# Shaping a minibinder to a basic surface of ribosomal protein uL13

A protein surface crowded with lysine and arginine poses a particular chemical problem. Its charges are flexible and well solvated, so a binder must repay the cost of displacing water while also fitting the backbone and nonpolar groups between them. The site considered here, on the bacterial large ribosomal subunit protein uL13, combined such charges with an exposed strand, a neighboring loop and a helical face.

The target sequence was: MKTFSLKNSEVSRDWVVFDASDKILGRFATKIADKLRGKDKPTFTPHVDGGDFVVVINADKVKVTGNKAEQKKYYKHSLYPGGLKEKSYKEVLESTPERIIENAVKGMLPKNKLGKSIIKKLKVYSGSEHPHESQNPSVWNPKI

The starting minibinder, 83 residues long, was: MEVWLILEELGENQVHLELEPVEEERMSKKDKRLFAKLERAKERTINRLAEVDKDGNPDMSFSEGEALVMIIFREFDKVIAAQ

Structure prediction before any mutation:
């Protein structure tokens, strides 16, 4: 008796590295989201997580347009009455710059179980080093 | 426990609004129940005050989104006070 085994669910995923130094957040966040979803592939299937892993380095050197560095706020709440805390873009850039990029990209992904799995493939680092050398990531320079 | 209320501009009249715990791994059972109540309050507030797209993103400008964030925080204060 012959056994058929279909391997059509195996998705080949590459690893890429994107250098955020001096890049405009809004312009590259869309490209990262598309890469994570696999929209750049001819086999793109909206309900399948077929995209690549994206490693972002130098998140601490990201730029925004206009006066957004002065005006953009991040909202925290201590969960006590009156516990609202606003953090400026600059404060977040100095403490947890990864959040800036993660928030922007996450907003461009589906708000469902698929989107939650897709965002896990985004790896953001504030410095030039990352722990993914064994994955042989290639340098990725999308047109922004 | 602390939470982020994330507001991101997606376009001229569309924003992303999301609630996220600051340190999810440190949440107690009580914290998780409170977070769930806050998540429901956020969703009810959005649905009452805004039209949303197919992904649940409010159809509003960024400045309108900032106002919505403040309304959501007032709803959070009510939920917290009821604990």
């Amino acid at each position: 008796m012959k056994t058929f085994s279909l391997k059509n669910s195996e998705v080949s995923r590459d690893w890429v590295v994107f250098d955020a130094s001096d890049k405009i957040l809004g312009r590259f966040a869309t490209k990262i989201a598309d890469k994570l979803r696999g929209k750049d592939k001819p086999t793109f299937t909206p309900h399948v997580d077929g995209g690549d892993f994206v490693v972002v380095i130098n998140a601490d050197k990201v730029k925004v347009t206009g006066n957004k560095a002065e005006q953009k706020k991040y909202y925290k709440h201590s969960l006590y009455p009156g516990g609202l805390k606003e953090k400026s873009y600059k404060e977040v850039l100095e403490s947890t710059p990864e959040r800036i990029i993660e928030n922007a990209v996450k907003g461009m992904l589906p708000k469902n179980k698929l989107g939650k799995s897709i965002i896990k493939k985004l790896k953001v680092y504030s410095g030039s080093e990352h722990p993914h050398e064994s994955q042989n990531p290639s340098v990725w320079n999308p047109k922004i | 426990m602390e939470v982020w209320l994330i507001l991101e501009e997606l376009g001229e009249n569309q924003v992303h609004l999301e609630l996220e715990p600051v340190e999810e791994e440190r949440m107690s059972k009580k914290d998780k129940r409170l977070f769930a109540k806050l998540e429901r309050a956020k969703e009810r507030t959005i649905n009452r005050l805004a039209e949303v797209d197919k992904d649940g993103n409010p159809d509003m400008s960024f400045s309108e989104g900032e106002a919505l964030v403040m309304i959501i925080f007032r709803e959070f204060d009510k939920v917290i006070a009821a604990q």

All complexes described here were computer models, and every binding outcome was a prediction rather than a measurement.

In the starting model, the binder's first strand paired with the target's strand through backbone hydrogen bonds to Tyr75 and His77. Its second strand lay against the target region around Lys106 and Gly107, and its second helix covered target Tyr75, His77 and Leu84. Each candidate was compared with the parent sequence, meaning the best design up to that point.

## The second helix over the target's strand

The first candidate combined Phe73→Trp and Asp77→Leu in the binder's second helix, and the result was a large predicted loss. In the parent, Phe73 packed against target Tyr75, His77 and Leu84, while Asp77 hydrogen-bonded to target His77. The candidate could not be placed reliably on the target, so its contacts were unknown. The larger indole may have crowded the site, and leucine could not supply the hydrogen bond, but the two effects were not separable.

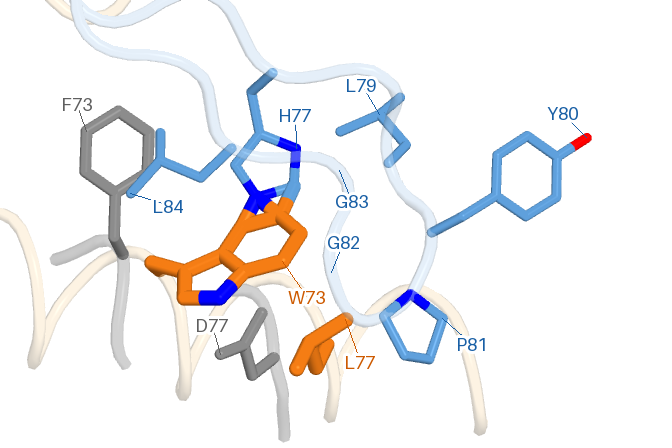
Binder Phe73→Trp and Asp77→Leu near target His77, Leu79 and Leu84, with old side chains in gray, new ones in orange and target residues in blue. The close-ups each come from a single predicted structure, whose polar contacts are dashed; the text follows the consensus of the predictions, so the two can differ.

Pairing Glu8→Asp with Phe73→Tyr also brought a large predicted loss. Glu8, on the binder's first strand, had formed a salt bridge with target Lys72 and rested against Asn103 and Ala104. Aspartate kept the charge but shortened its reach, while tyrosine added a hydroxyl to a closely packed ring. With no dependable model of the complex, neither substitution could be singled out, and the starting design remained the parent.

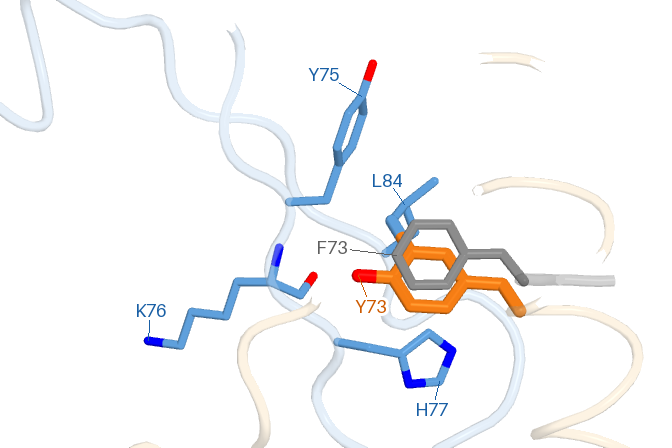
Binder Phe73→Tyr beside target Tyr75, His77 and Leu84.

## The two binder strands

His16→Tyr, on the binder's second strand, produced a predicted gain. Histidine had lain against target Gly107 and Lys111 and hydrogen-bonded to the latter. Tyrosine gave up that bond but extended the packing to target Lys106. Nearby, binder Glu18 moved its salt bridge from Lys106 to Lys111, and binder Glu20 settled against Lys106. Glycine leaves a flat patch of backbone exposed, and the broader ring plausibly covered both this patch and the hydrocarbon portions of the flanking lysines. This candidate became the parent sequence.

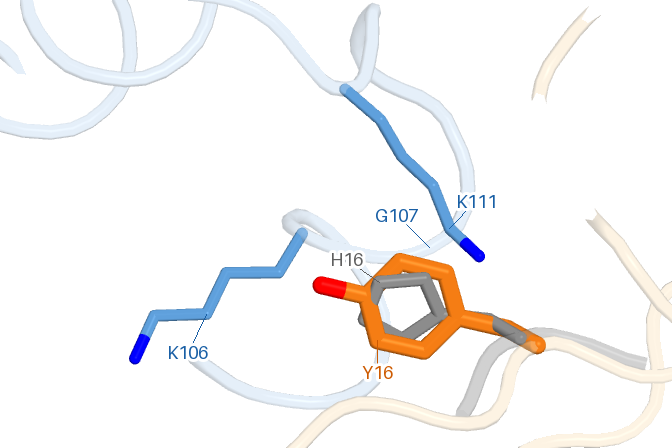
Binder His16→Tyr with target Lys106, Gly107 and Lys111.

Farther along the same strand, Glu20→Ser led to a large predicted loss. The glutamate had formed salt bridges with target Arg99 and Lys106, whereas serine offered only a hydrogen bond to Lys106. Binder Glu18 also lost its hold on target Lys111. A short, neutral side chain was apparently a poor replacement for a carboxylate within reach of these basic groups.

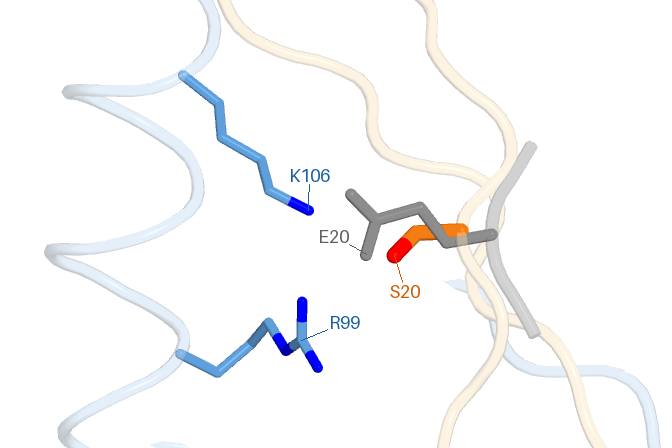
Binder Glu20→Ser with target Arg99 and Lys106.

Val3→Thr, near the start of the binder's first strand, gave a predicted loss. Threonine preserved the backbone hydrogen bond to target His77 and the contact with Leu79, but no longer packed against His77 as valine had. Because the two side chains have nearly the same shape, the likely cost was the exchange of a methyl group for a hydroxyl in a nonpolar setting.

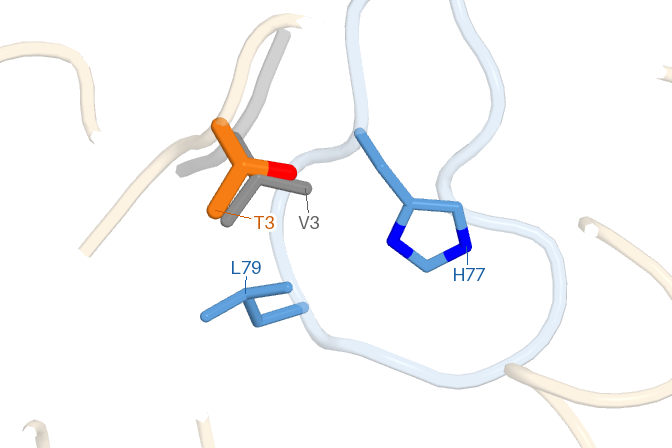
Binder Val3→Thr beside target His77 and Leu79.

The next candidate carried Ile6→His and Glu8→Leu, and showed a large predicted loss. Binder Ile6 had packed on target Asn103; histidine hydrogen-bonded to that residue and also reached Tyr74 and Arg99. Leucine at position 8 lay against target Lys72, Tyr74 and Asn103 but could not form the salt bridge to Lys72. New backbone hydrogen bonds to target Gln71 and Lys73 appeared as well. A more extensive set of contacts thus did not make a better design, perhaps because the charge pair was gone, although the histidine could also have contributed.

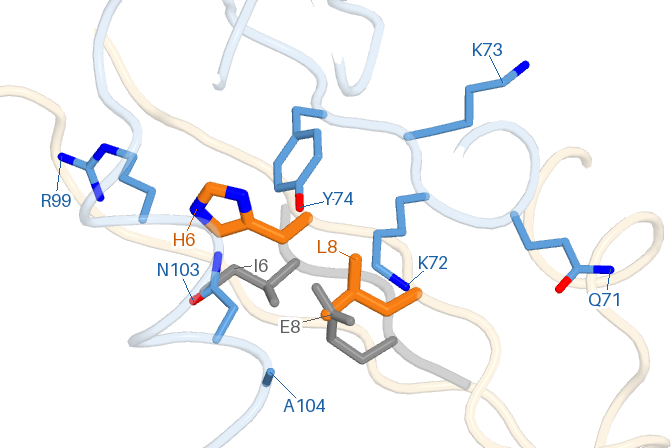
Binder Ile6→His and Glu8→Leu among target Lys72, Tyr74, Arg99 and Asn103.

## The target's strand and its flanking loops

Phe73→Val together with Ile80→Val, both in the binder's second helix, left predicted binding essentially unchanged. Valine at position 73 kept contact with target Leu84 but no longer reached Tyr75 or His77. Valine at position 80 touched target Leu79, Tyr80 and Pro81, just as isoleucine had, and binder Leu7 came to rest against target Tyr75. An aromatic ring at position 73 was therefore dispensable in this combination, possibly because Leu7 covered some of the vacated surface. The parent was retained.

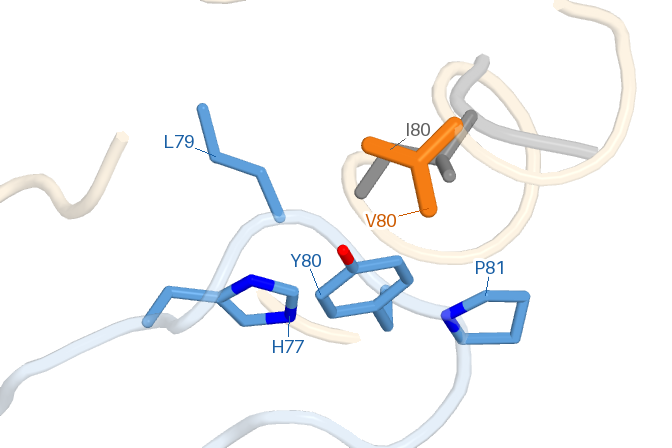
Binder Ile80→Val against target Leu79, Tyr80 and Pro81.

A large predicted loss followed Met1→Asp at the binder's amino terminus. Methionine had packed against target Leu79, as did binder Val3, Leu38 and Ile80. The candidate yielded no trustworthy bound arrangement, but a carboxylate would be expected to suit this nonpolar cluster poorly, however basic the rest of the surface.

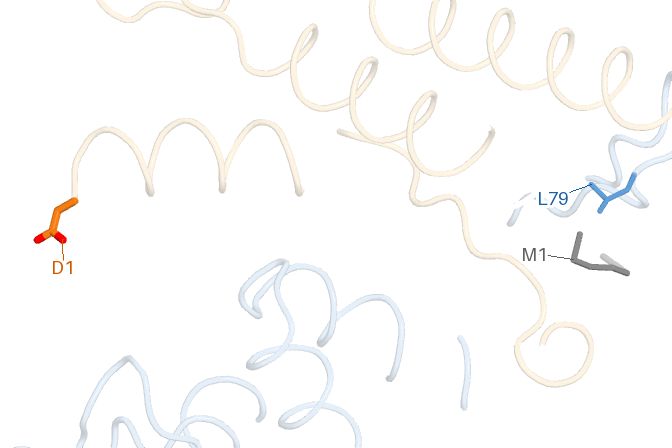
Binder Met1→Asp near target Leu79, with the candidate overlaid on the parent's pose.

Glu8→Lys combined with Phe62→Met resulted in a large predicted loss. The first substitution put a positive charge where glutamate had paired with target Lys72. The second replaced a ring in the binder's second helix that only grazed the same lysine. Charge repulsion was a reasonable suspect, but the modeled complex was too uncertain to show it, and the methionine was not tested alone.

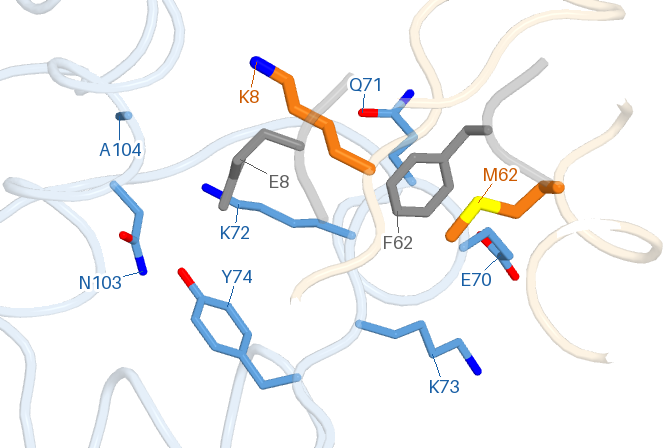
Binder Glu8→Lys and Phe62→Met around target Gln71, Lys72 and Asn103.

With Val69→Lys, in the binder's second helix, the prediction was again a large loss. Valine had packed on target Tyr75. Lysine kept that contact and added a hydrogen bond to the backbone of target Lys73, so the contacts alone did not explain the outcome. One possibility was that the new bond could not repay the cost of confining a positive charge near an already basic surface.

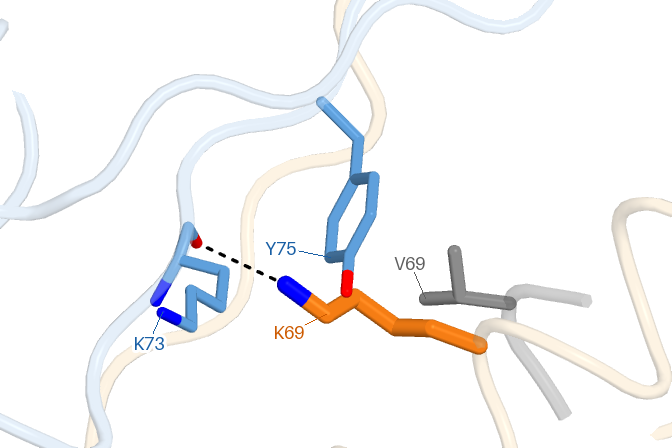
Binder Val69→Lys with target Lys73 and Tyr75.

## Along the target's helical face

Glu8→Ile, made on its own, registered a predicted loss. Isoleucine still packed on target Asn103 and lay against Lys72, but the salt bridge disappeared. Binder Leu7 also exchanged its backbone hydrogen bond to target Lys72 for one to Lys73. Nonpolar packing seemed to replace only part of what the glutamate had provided.

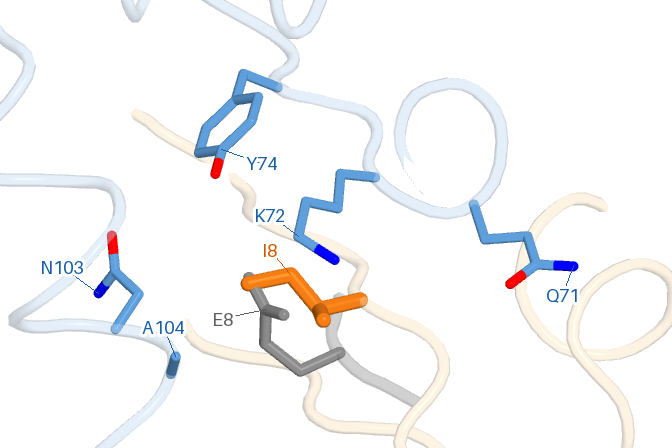
Binder Glu8→Ile with target Lys72, Tyr74 and Asn103.

For Tyr16→Gln, the outcome was a large predicted loss. The binder's tyrosine had spanned target Lys106, Gly107 and Lys111, and no convincing complex emerged without it. Glutamine can form hydrogen bonds but is flexible and lacks a broad, flat face. Taken with the earlier histidine, this suggested that position 16 rewarded coverage by a ring more than hydrogen bonding.

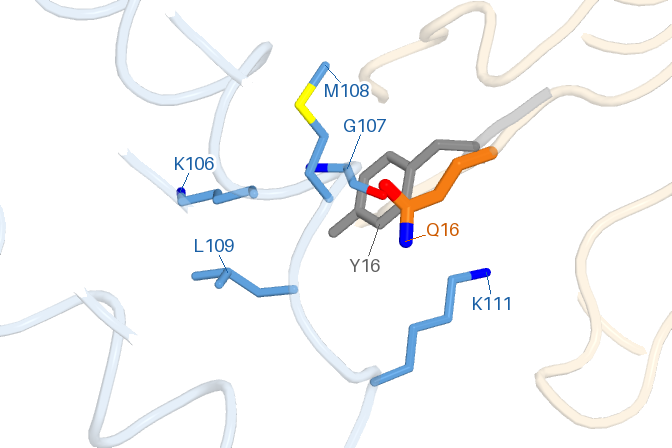
Binder Tyr16→Gln near target Lys106, Gly107 and Lys111, with the candidate overlaid on the parent's pose.

The single substitution Glu8→Gln caused a large predicted loss. Glutamine closely matches glutamate in size but lacks the charge that had paired with target Lys72, so the result pointed to the carboxylate itself. The candidate's position on the target was unresolved, which left it unclear why glutamine fared worse than the equally uncharged isoleucine.

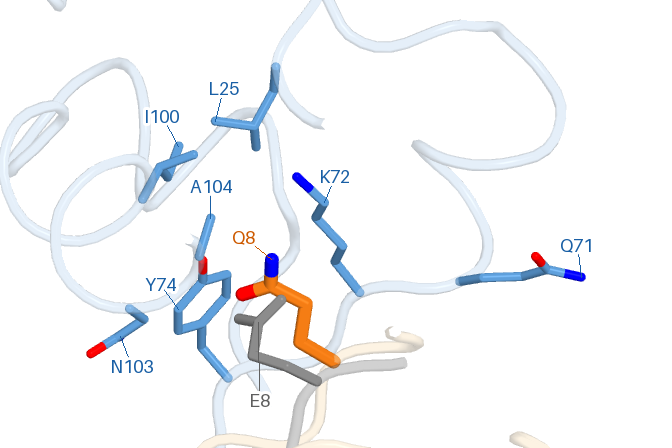
Binder Glu8→Gln with target Lys72, Asn103 and Ala104.

Trp4→Tyr, on the binder's first strand, returned a predicted gain. Tryptophan had packed against target Tyr75, Lys76 and Arg99. Tyrosine kept Lys76 and Arg99 but no longer touched Tyr75, while binder Glu8 regained a contact with target Ala104. These small shifts offered no clear explanation, though the smaller ring may have let the strand sit more comfortably. The candidate replaced the parent sequence.

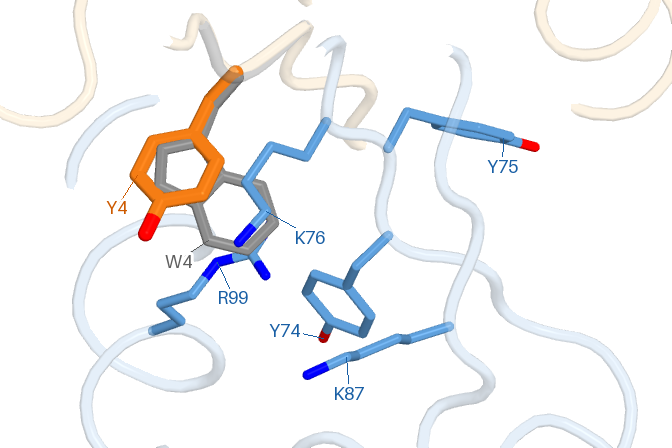
Binder Trp4→Tyr among target Tyr75, Lys76 and Arg99.

Introducing Leu10→Glu and Asp55→Phe together gave a large predicted loss. Binder Leu10 had rested on target Gly107, and Asp55, in a binder loop, had made only marginal contact with target Lys111. No credible placement was obtained for the candidate. Glycine offers no charged partner for a glutamate, and phenylalanine removed an acid near a lysine, so either substitution could have been responsible.

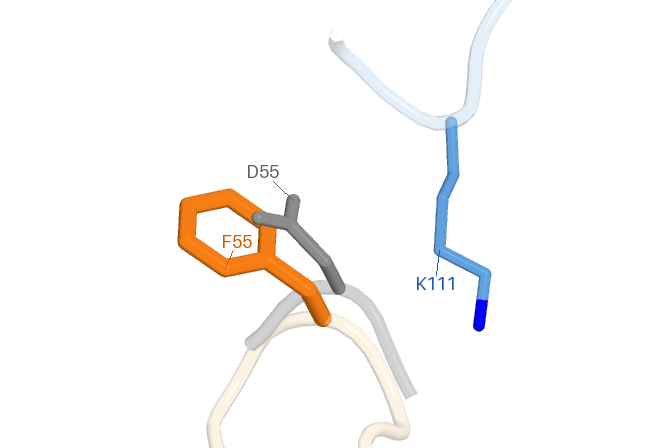
Binder Asp55→Phe near target Lys111, with the candidate overlaid on the parent's pose.

Leu10→Ile with Leu17→Ile yielded a predicted gain. Isoleucine at binder position 10 kept the contact with target Gly107 and extended it to Met108. Position 17, previously at the fringe of target Lys111, now hydrogen-bonded to it through the backbone, and binder Glu66 gained a hydrogen bond to target Gln71. Isoleucine's β-branched side chain favors strand conformations, which may have helped, but the credit belonged to the pair. Both substitutions were carried forward.

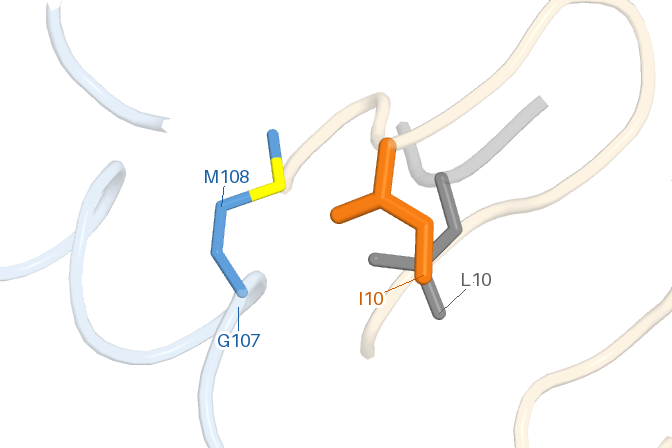
Binder Leu10→Ile against target Gly107 and Met108.

## The interface as a whole

That last candidate was the best design overall. It carried Trp4→Tyr, Leu10→Ile, His16→Tyr and Leu17→Ile, which together gave a large predicted gain over the starting design and a confidently modeled interface.

Its sequence was: MEVYLILEEIGENQVYIELEPVEEERMSKKDKRLFAKLERAKERTINRLAEVDKDGNPDMSFSEGEALVMIIFREFDKVIAAQ

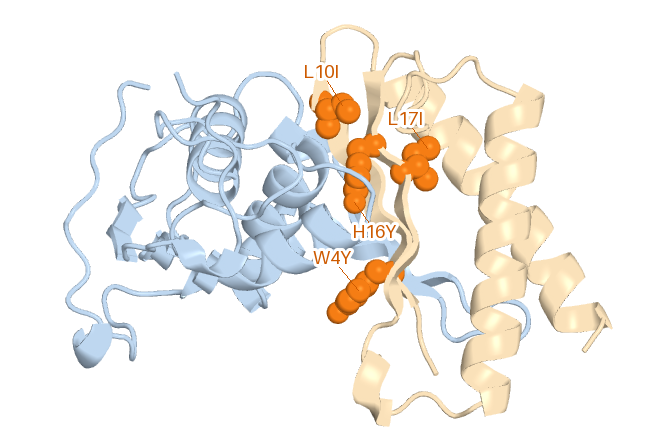
The final complex, with the target in pale blue, the binder in pale orange and the side chains that differ from the start as orange spheres.

On this target, the predictions favored a binder strand paired with the backbone of Tyr75 and His77, supported by nonpolar side chains at binder positions 1 and 3 against target Leu79 and at position 69 against target Tyr75. Tyrosine was preferred at binder position 4, against target Lys76 and Arg99, and at position 16, over target Gly107. Isoleucines at binder positions 10 and 17 were favored as a pair, while positions 73 and 80 jointly tolerated smaller nonpolar residues. Glutamate was favored at binder position 8, facing target Lys72, and at position 20, facing target Lys106.

The predictions argued against neutralizing those glutamates, replacing the ring at position 16 with a flexible amide, or putting polar or charged groups at the nonpolar contacts of positions 1, 3 and 69. They favored negative charge where a basic target side chain could meet it, and well-fitted nonpolar or aromatic surface in between.